A binder must pay for the water it strips from a protein surface, by fitting nonpolar groups together and finding new partners for buried polar ones. Here that surface belongs to a DUF2284 domain-containing protein from Katanobacteria, and it mixes aliphatic, aromatic and charged side chains. All structures and outcomes below are computed, and none is measured.

Target: MPQSLLKEGRLDIKSIAREVFFRGPVEVVCQPRIIRPLCAAAFYKHSKGCPNLGIKAGCPPRASLFTGVFEPEVYVVAVKFDLAEYVAKKRLEHSNWTQRALENPRHWQGHVRSILREACETRCRVYPDYVSVTNAEAMGVNLTDTLRNVGIILEWPPRKAVYQVSLLAKPKKCPQSG

Starting 68-residue minibinder: QEIFSVSAPTRQDRMNALLQLYFIFEENGVEFTAEEIGEFLDEMLEKYEGEEFTAEEIVEFFRKFMRR

The starting design rests mainly on its first helix, where Met15, Leu18 and Tyr22 touch target Leu38 and its neighbours. Just before that helix, binder Thr10 meets target Trp108. Each round mutates the current lead, the best binder so far, and is compared with it.

Problem. What does Arg11Gly + Tyr22Phe + Glu52Tyr do to the starting design?

Solution. It is predicted to diminish binding, and the mutations are dropped. In the first helix, Arg11 lies against target Ala42 and Phe43, and Tyr22 against target Ile34 and Leu38. Loop residue Glu52 only grazes target Arg159. Glycine may cost both packing and helix stability, but the variant has no reliable pose to confirm this.

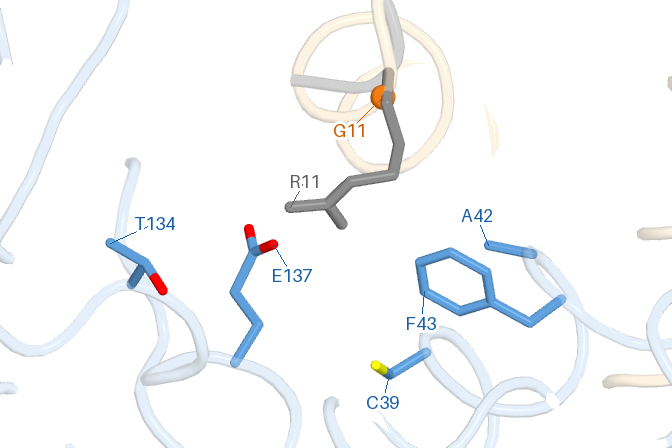
Arg11Gly near target Ala42 and Phe43, with the old side chain in gray, the new in orange and target residues in blue. The close-ups each come from a single predicted structure, whose polar contacts are dashed; some don't hold up in repeat predictions, and the text doesn't count them.

Problem. How does Met15Val + Gly38His fare?

Solution. It scores below the current lead. Met15 reaches target Leu38, Cys39, Ala42 and Glu137, while Gly38, in the second helix, skims target Ala41. Valine could be too short or histidine too bulky; with the placement uncertain, both remain guesses.

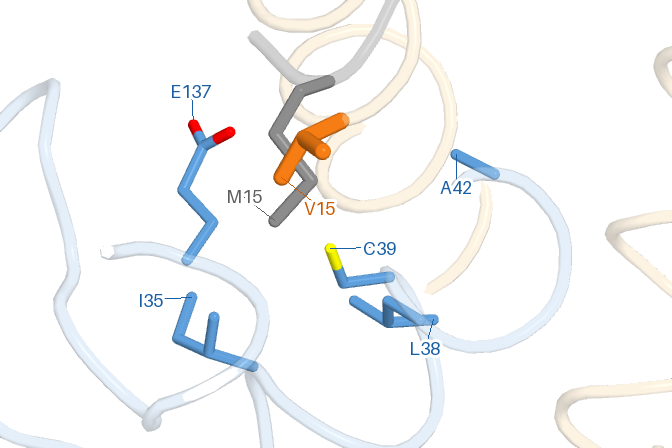
Met15Val near target Leu38, Cys39 and Glu137.

Problem. What follows from Ile3Ala + Phe23Tyr?

Solution. The variant is predicted to bind more tightly and becomes the current lead. Neither original residue holds a steady contact. Ala3, in the opening loop, now brushes target Trp156, and Tyr23 hydrogen-bonds to target Asn142 and Asp145, a plausible benefit of its added hydroxyl. Binder Asn16 also gains a hydrogen bond to target Thr144, so the credit cannot be assigned to one contact.

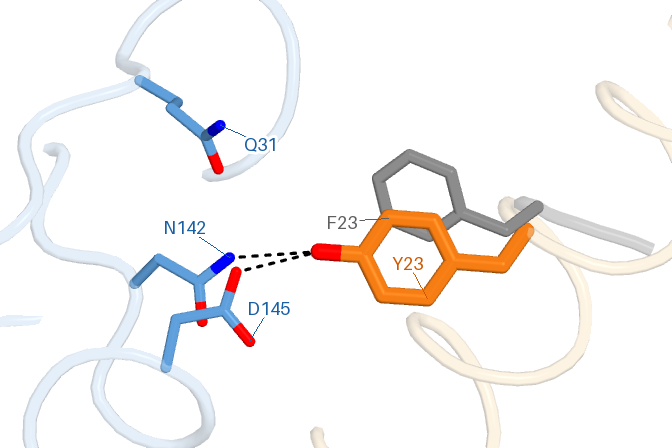
Phe23Tyr near target Asn142 and Asp145.

Problem. What is the effect of Thr10Met + Tyr22Arg?

Solution. Predicted binding is much weaker. Thr10 rests on target Trp108 and Tyr22 on target Ile34. A longer side chain might crowd the first spot and a charge might suit the second poorly, though no dependable pose emerges.

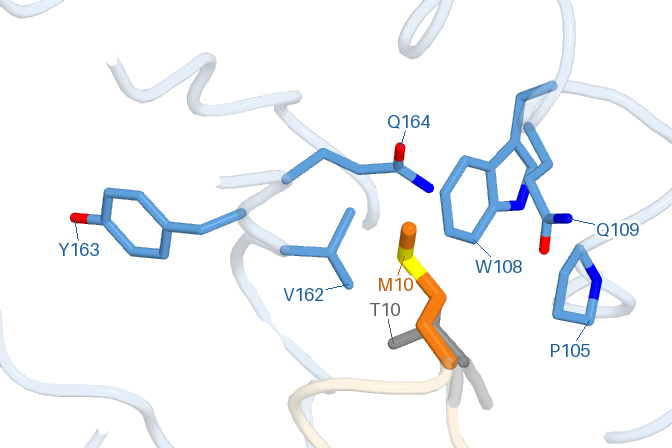
Thr10Met near target Pro105, Trp108 and Gln109.

Problem. How does Ala17Tyr + Leu18Glu compare with the current lead?

Solution. It scores lower. Both positions are in the first helix. Tyr17 keeps alanine's contact with target Trp156 and adds Pro158, but Glu18 loses leucine's contacts with target Leu38 and Ala41, retaining only Ala42. A carboxylate beside this nonpolar patch probably costs more than the new ring earns.

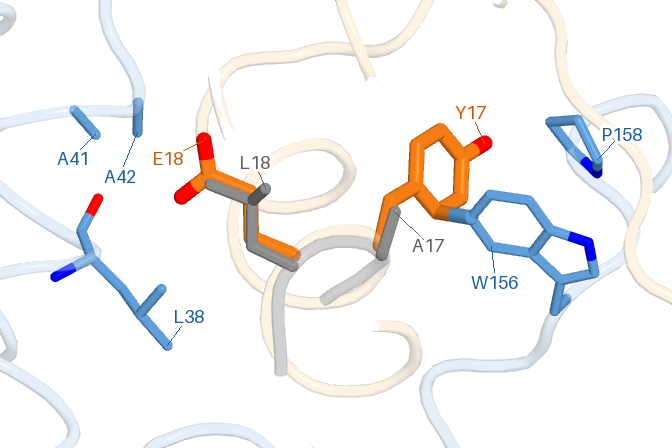
Ala17Tyr + Leu18Glu near target Leu38, Ala42, Trp156 and Pro158.

Problem. What happens with Glu2Trp + Gln12Leu + Glu27Arg?

Solution. The combination is predicted to boost binding greatly, and all three mutations are carried forward. Positions 2 and 27 have no steady contact before or after. In the first helix, Gln12 hydrogen-bonds to target Glu137, whereas Leu12 nestles among target Leu143, Leu154, Tyr163 and Val165. Filling this hydrophobic pocket is the likeliest explanation, although the mutation is not tested alone.

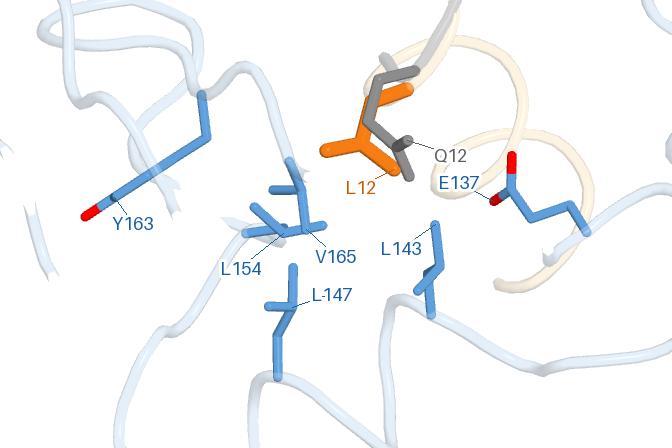
Gln12Leu near target Leu143, Leu154, Tyr163 and Val165.

Problem. Where does Pro9Tyr + Leu12Gln leave the design?

Solution. It is predicted to bind more weakly. In the opening loop, Tyr9 keeps proline's contact with target Leu83, exchanges Pro158 for Trp108 and Glu103, and hydrogen-bonds to the latter. Gln12 recovers its bond to target Glu137 but vacates the pocket. The new polar contacts apparently fail to repay the lost burial.

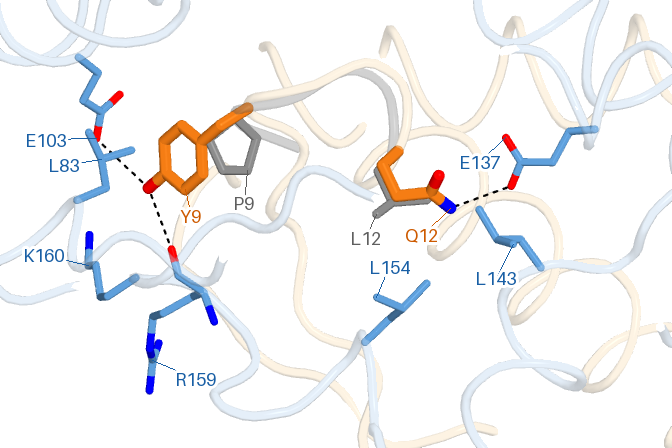
Pro9Tyr + Leu12Gln near target Leu83, Glu103, Glu137 and Leu154.

Problem. What about Pro9Tyr + Asp13Tyr?

Solution. This pair scores above the current lead and replaces it. Tyr9 trades proline's packing for a hydrogen bond to target Arg100. Asp13 touches only target Pro158, while Tyr13 spreads from the first helix across Leu154, Trp156, Pro158, Val162 and Tyr163, and hydrogen-bonds to the Tyr163 backbone. A ring with a polar tip seems well matched to nonpolar surface beside exposed backbone. Binder Trp2 and Ala3 also settle against target Trp156. The two tyrosines' contributions cannot be separated.

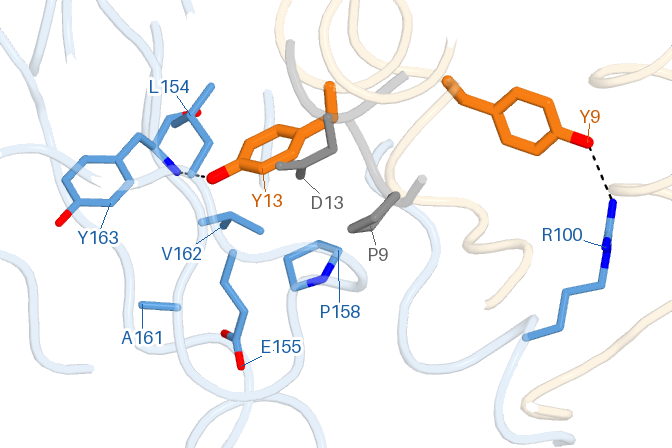
Pro9Tyr + Asp13Tyr near target Arg100, Pro158, Val162 and Tyr163.

Problem. How does the opening loop respond to Ser7Phe + Thr10Ile?

Solution. Binding is predicted to diminish sharply. Phe7 extends serine's contact with target Pro158 to Leu83, Glu103, Trp108 and Trp156. Ile10 keeps target Pro105 and Trp108 but loses Gln109. Binder Val6 lets go of target Glu103 and Pro105, and Tyr9 loses its hydrogen bond, suggesting that the extra bulk unseats neighbouring residues.

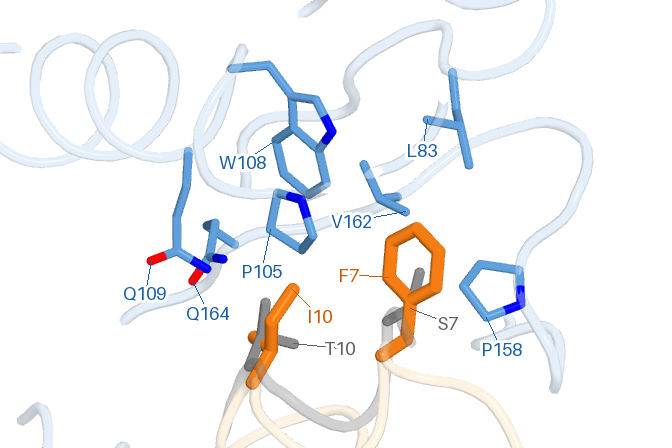
Ser7Phe + Thr10Ile near target Leu83, Trp108, Gln109 and Pro158.

Problem. What does Val6Ile + Leu12Gln bring?

Solution. Weaker binding is predicted. Ile6 retains valine's contacts with target Arg100, Glu103 and Pro105, and adds Asn104. Gln12 still touches target Leu154 and Val165 and hydrogen-bonds to the backbone of Tyr163 and Val165, but no longer packs against Leu143 or Tyr163. Even with partners, an amide appears to serve less well here than leucine.

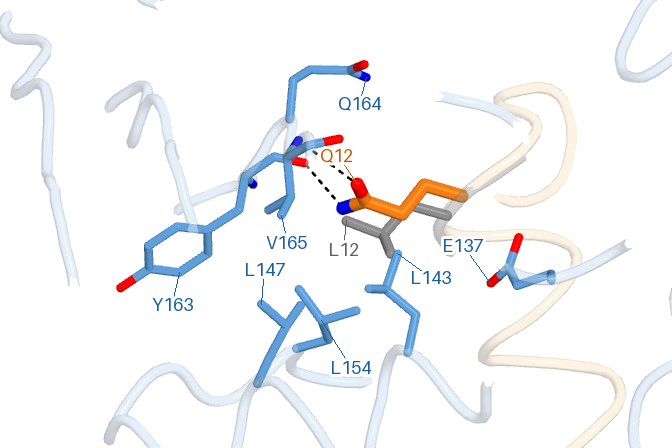
Leu12Gln near target Leu143, Leu154, Tyr163 and Val165.

Problem. What comes of Leu18Val + Leu19Tyr?

Solution. The variant scores far below the current lead. These first-helix leucines touch target Leu38 and Ile35, respectively. Shortening one and enlarging the other may spoil the fit between helices, but the modelled complex is too uncertain to show how.

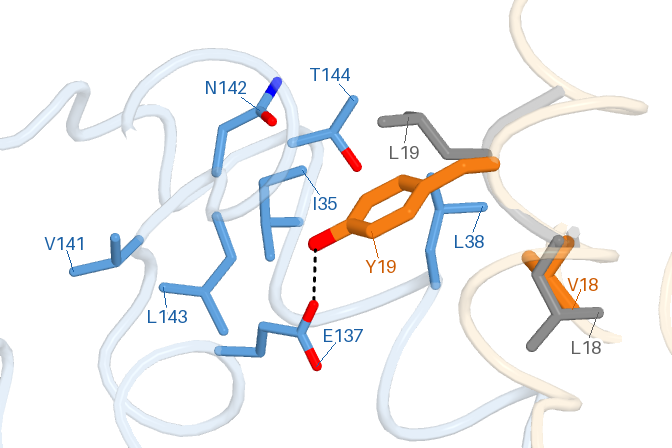
Leu18Val + Leu19Tyr near target Ile35 and Leu38.

Problem. What is the result of Met15Leu + Tyr48Thr?

Solution. Predicted binding is essentially unchanged, and the current lead stays. Leu15 preserves methionine's contacts with target Leu38, Cys39 and Glu137 and adds Phe43, as befits a similarly sized hydrophobe. In a loop, Tyr48 grazes target Arg100, whereas Thr48 makes a backbone hydrogen bond with it. Binder Tyr9 loses its own bond to that arginine, so gains and losses may cancel.

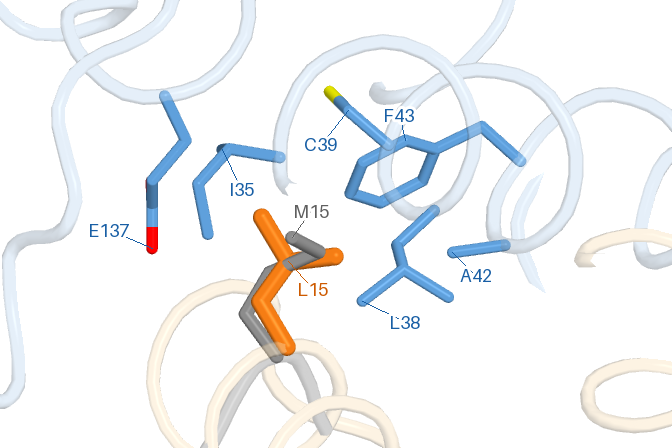
Met15Leu near target Leu38, Cys39, Phe43 and Glu137.

Problem. How does Leu12Gly + Tyr13Gly turn out?

Solution. It is predicted to bind far more weakly. Gly12 has no steady contact in leucine's pocket, Gly13 merely brushes target Trp156 in place of tyrosine's broad packing, and the binder shifts. This supports an anchoring role for the pair, though adjacent glycines may also loosen the helix.

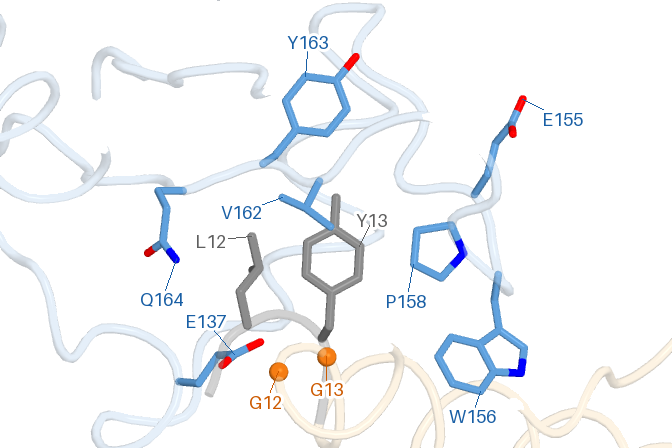
Leu12Gly + Tyr13Gly near target Trp156, Pro158, Val162 and Tyr163.

Problem. What does Val6Ile + Thr10Asn + Asn16Leu do?

Solution. It scores well below the current lead. Ile6 loses valine's hold on target Arg100, Glu103 and Pro105, and Asn10 only skims the Trp108 region where threonine packs. In the first helix, Leu16 touches target Thr144, Leu154 and Trp156 but cannot keep asparagine's hydrogen bond to Thr144. Binder Ala3 and Ser5 also release target Trp156, so a loosened opening loop may be much of the cost.

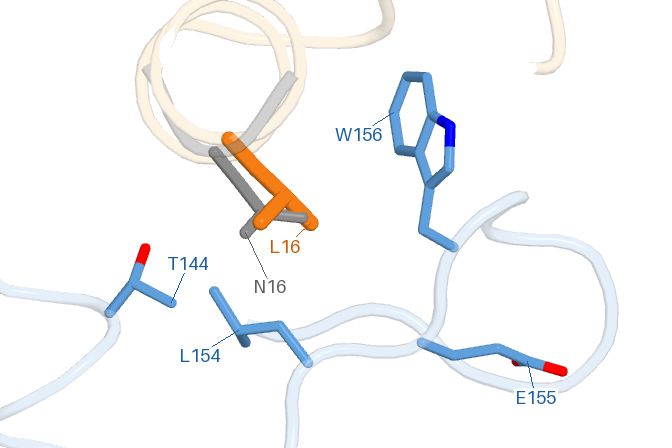
Asn16Leu near target Thr144, Leu154 and Trp156.

Problem. What is the outcome of Arg11Tyr + Leu12Glu?

Solution. A large loss of binding is predicted. Arg11 lightly touches target Asn135 and Glu137, while Tyr11 lies on Phe43. Glu12 abandons the pocket and just reaches target Gln164. The binder moves, and its Trp2 and Ala3 lose target Trp156. Burying a charge among hydrophobic residues, near acidic target Glu137, is probably too expensive.

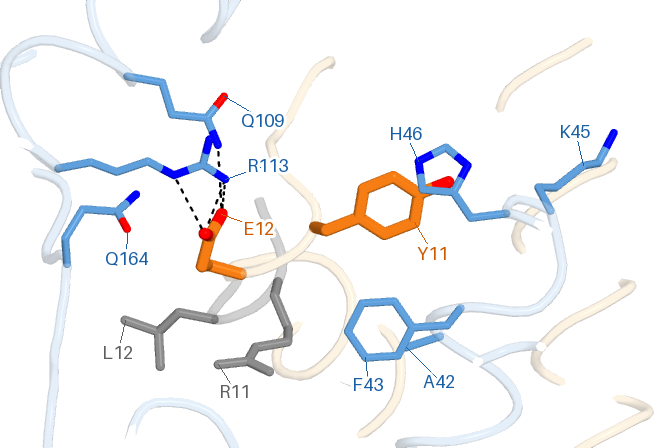
Arg11Tyr + Leu12Glu near target Phe43 and Gln164.

Problem. How does Leu12His + Arg14Gln + Glu52Trp score?

Solution. It scores far below the current lead. His12 hydrogen-bonds to target Glu137 and the Val165 backbone and still touches Leu143, but loses Leu154 and Tyr163. Gln14 weakens arginine's contact with target Ala42. Trp52 exchanges a salt bridge with target Arg159 for packing on Pro157. Any of these losses could contribute.

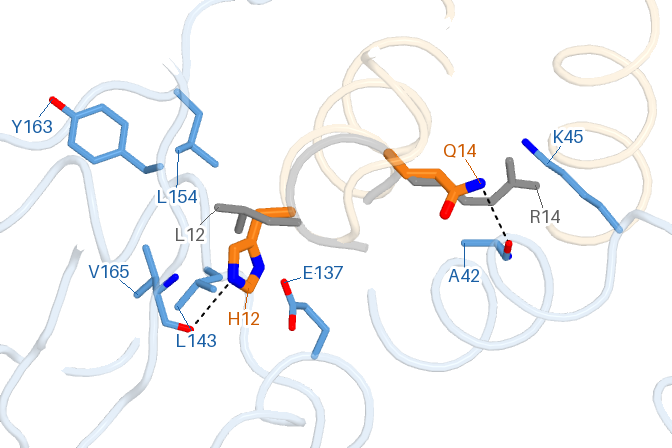
Leu12His + Arg14Gln near target Ala42, Glu137, Leu154 and Val165.

The best design overall comes from round 8 and carries Glu2Trp + Ile3Ala + Pro9Tyr + Gln12Leu + Asp13Tyr + Phe23Tyr + Glu27Arg. It is predicted to bind much more tightly than the start, with a confidently modelled interface.

Final sequence: QWAFSVSAYTRLYRMNALLQLYYIFERNGVEFTAEEIGEFLDEMLEKYEGEEFTAEEIVEFFRKFMRR

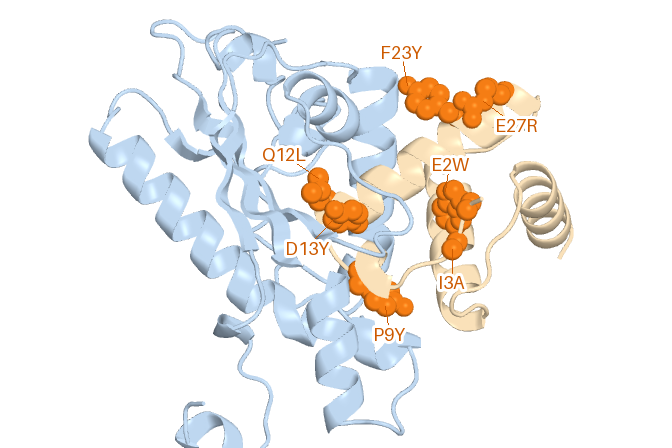
The whole final complex, with the target in pale blue, the binder in pale orange and side chains that differ from the start as orange spheres.

The predictions favor a binder anchored by its first helix, although every round combines mutations, so single-position preferences are inferences. Binder position 12 wants a hydrophobe such as leucine among target Leu143, Leu154, Tyr163 and Val165. Position 13 suits tyrosine, which covers target Trp156, Pro158 and Val162 and hydrogen-bonds to the backbone nearby. Methionine or leucine at 15, leucines at 18 and 19, and tyrosine at 22 cover the target helix bearing Ile34, Ile35 and Leu38.

Around this core, the favored binder keeps Asn16 for target Thr144, Glu52 for target Arg159, and compact Val6, Ser7 and Thr10 in an opening loop that runs past target Trp156 and Trp108. The predictions argue against glycine or polar residues at 12, glycine at 13, glutamate or valine at 18, and extra bulk at 7 and 10. Added contacts seem to help only when the existing anchors stay seated.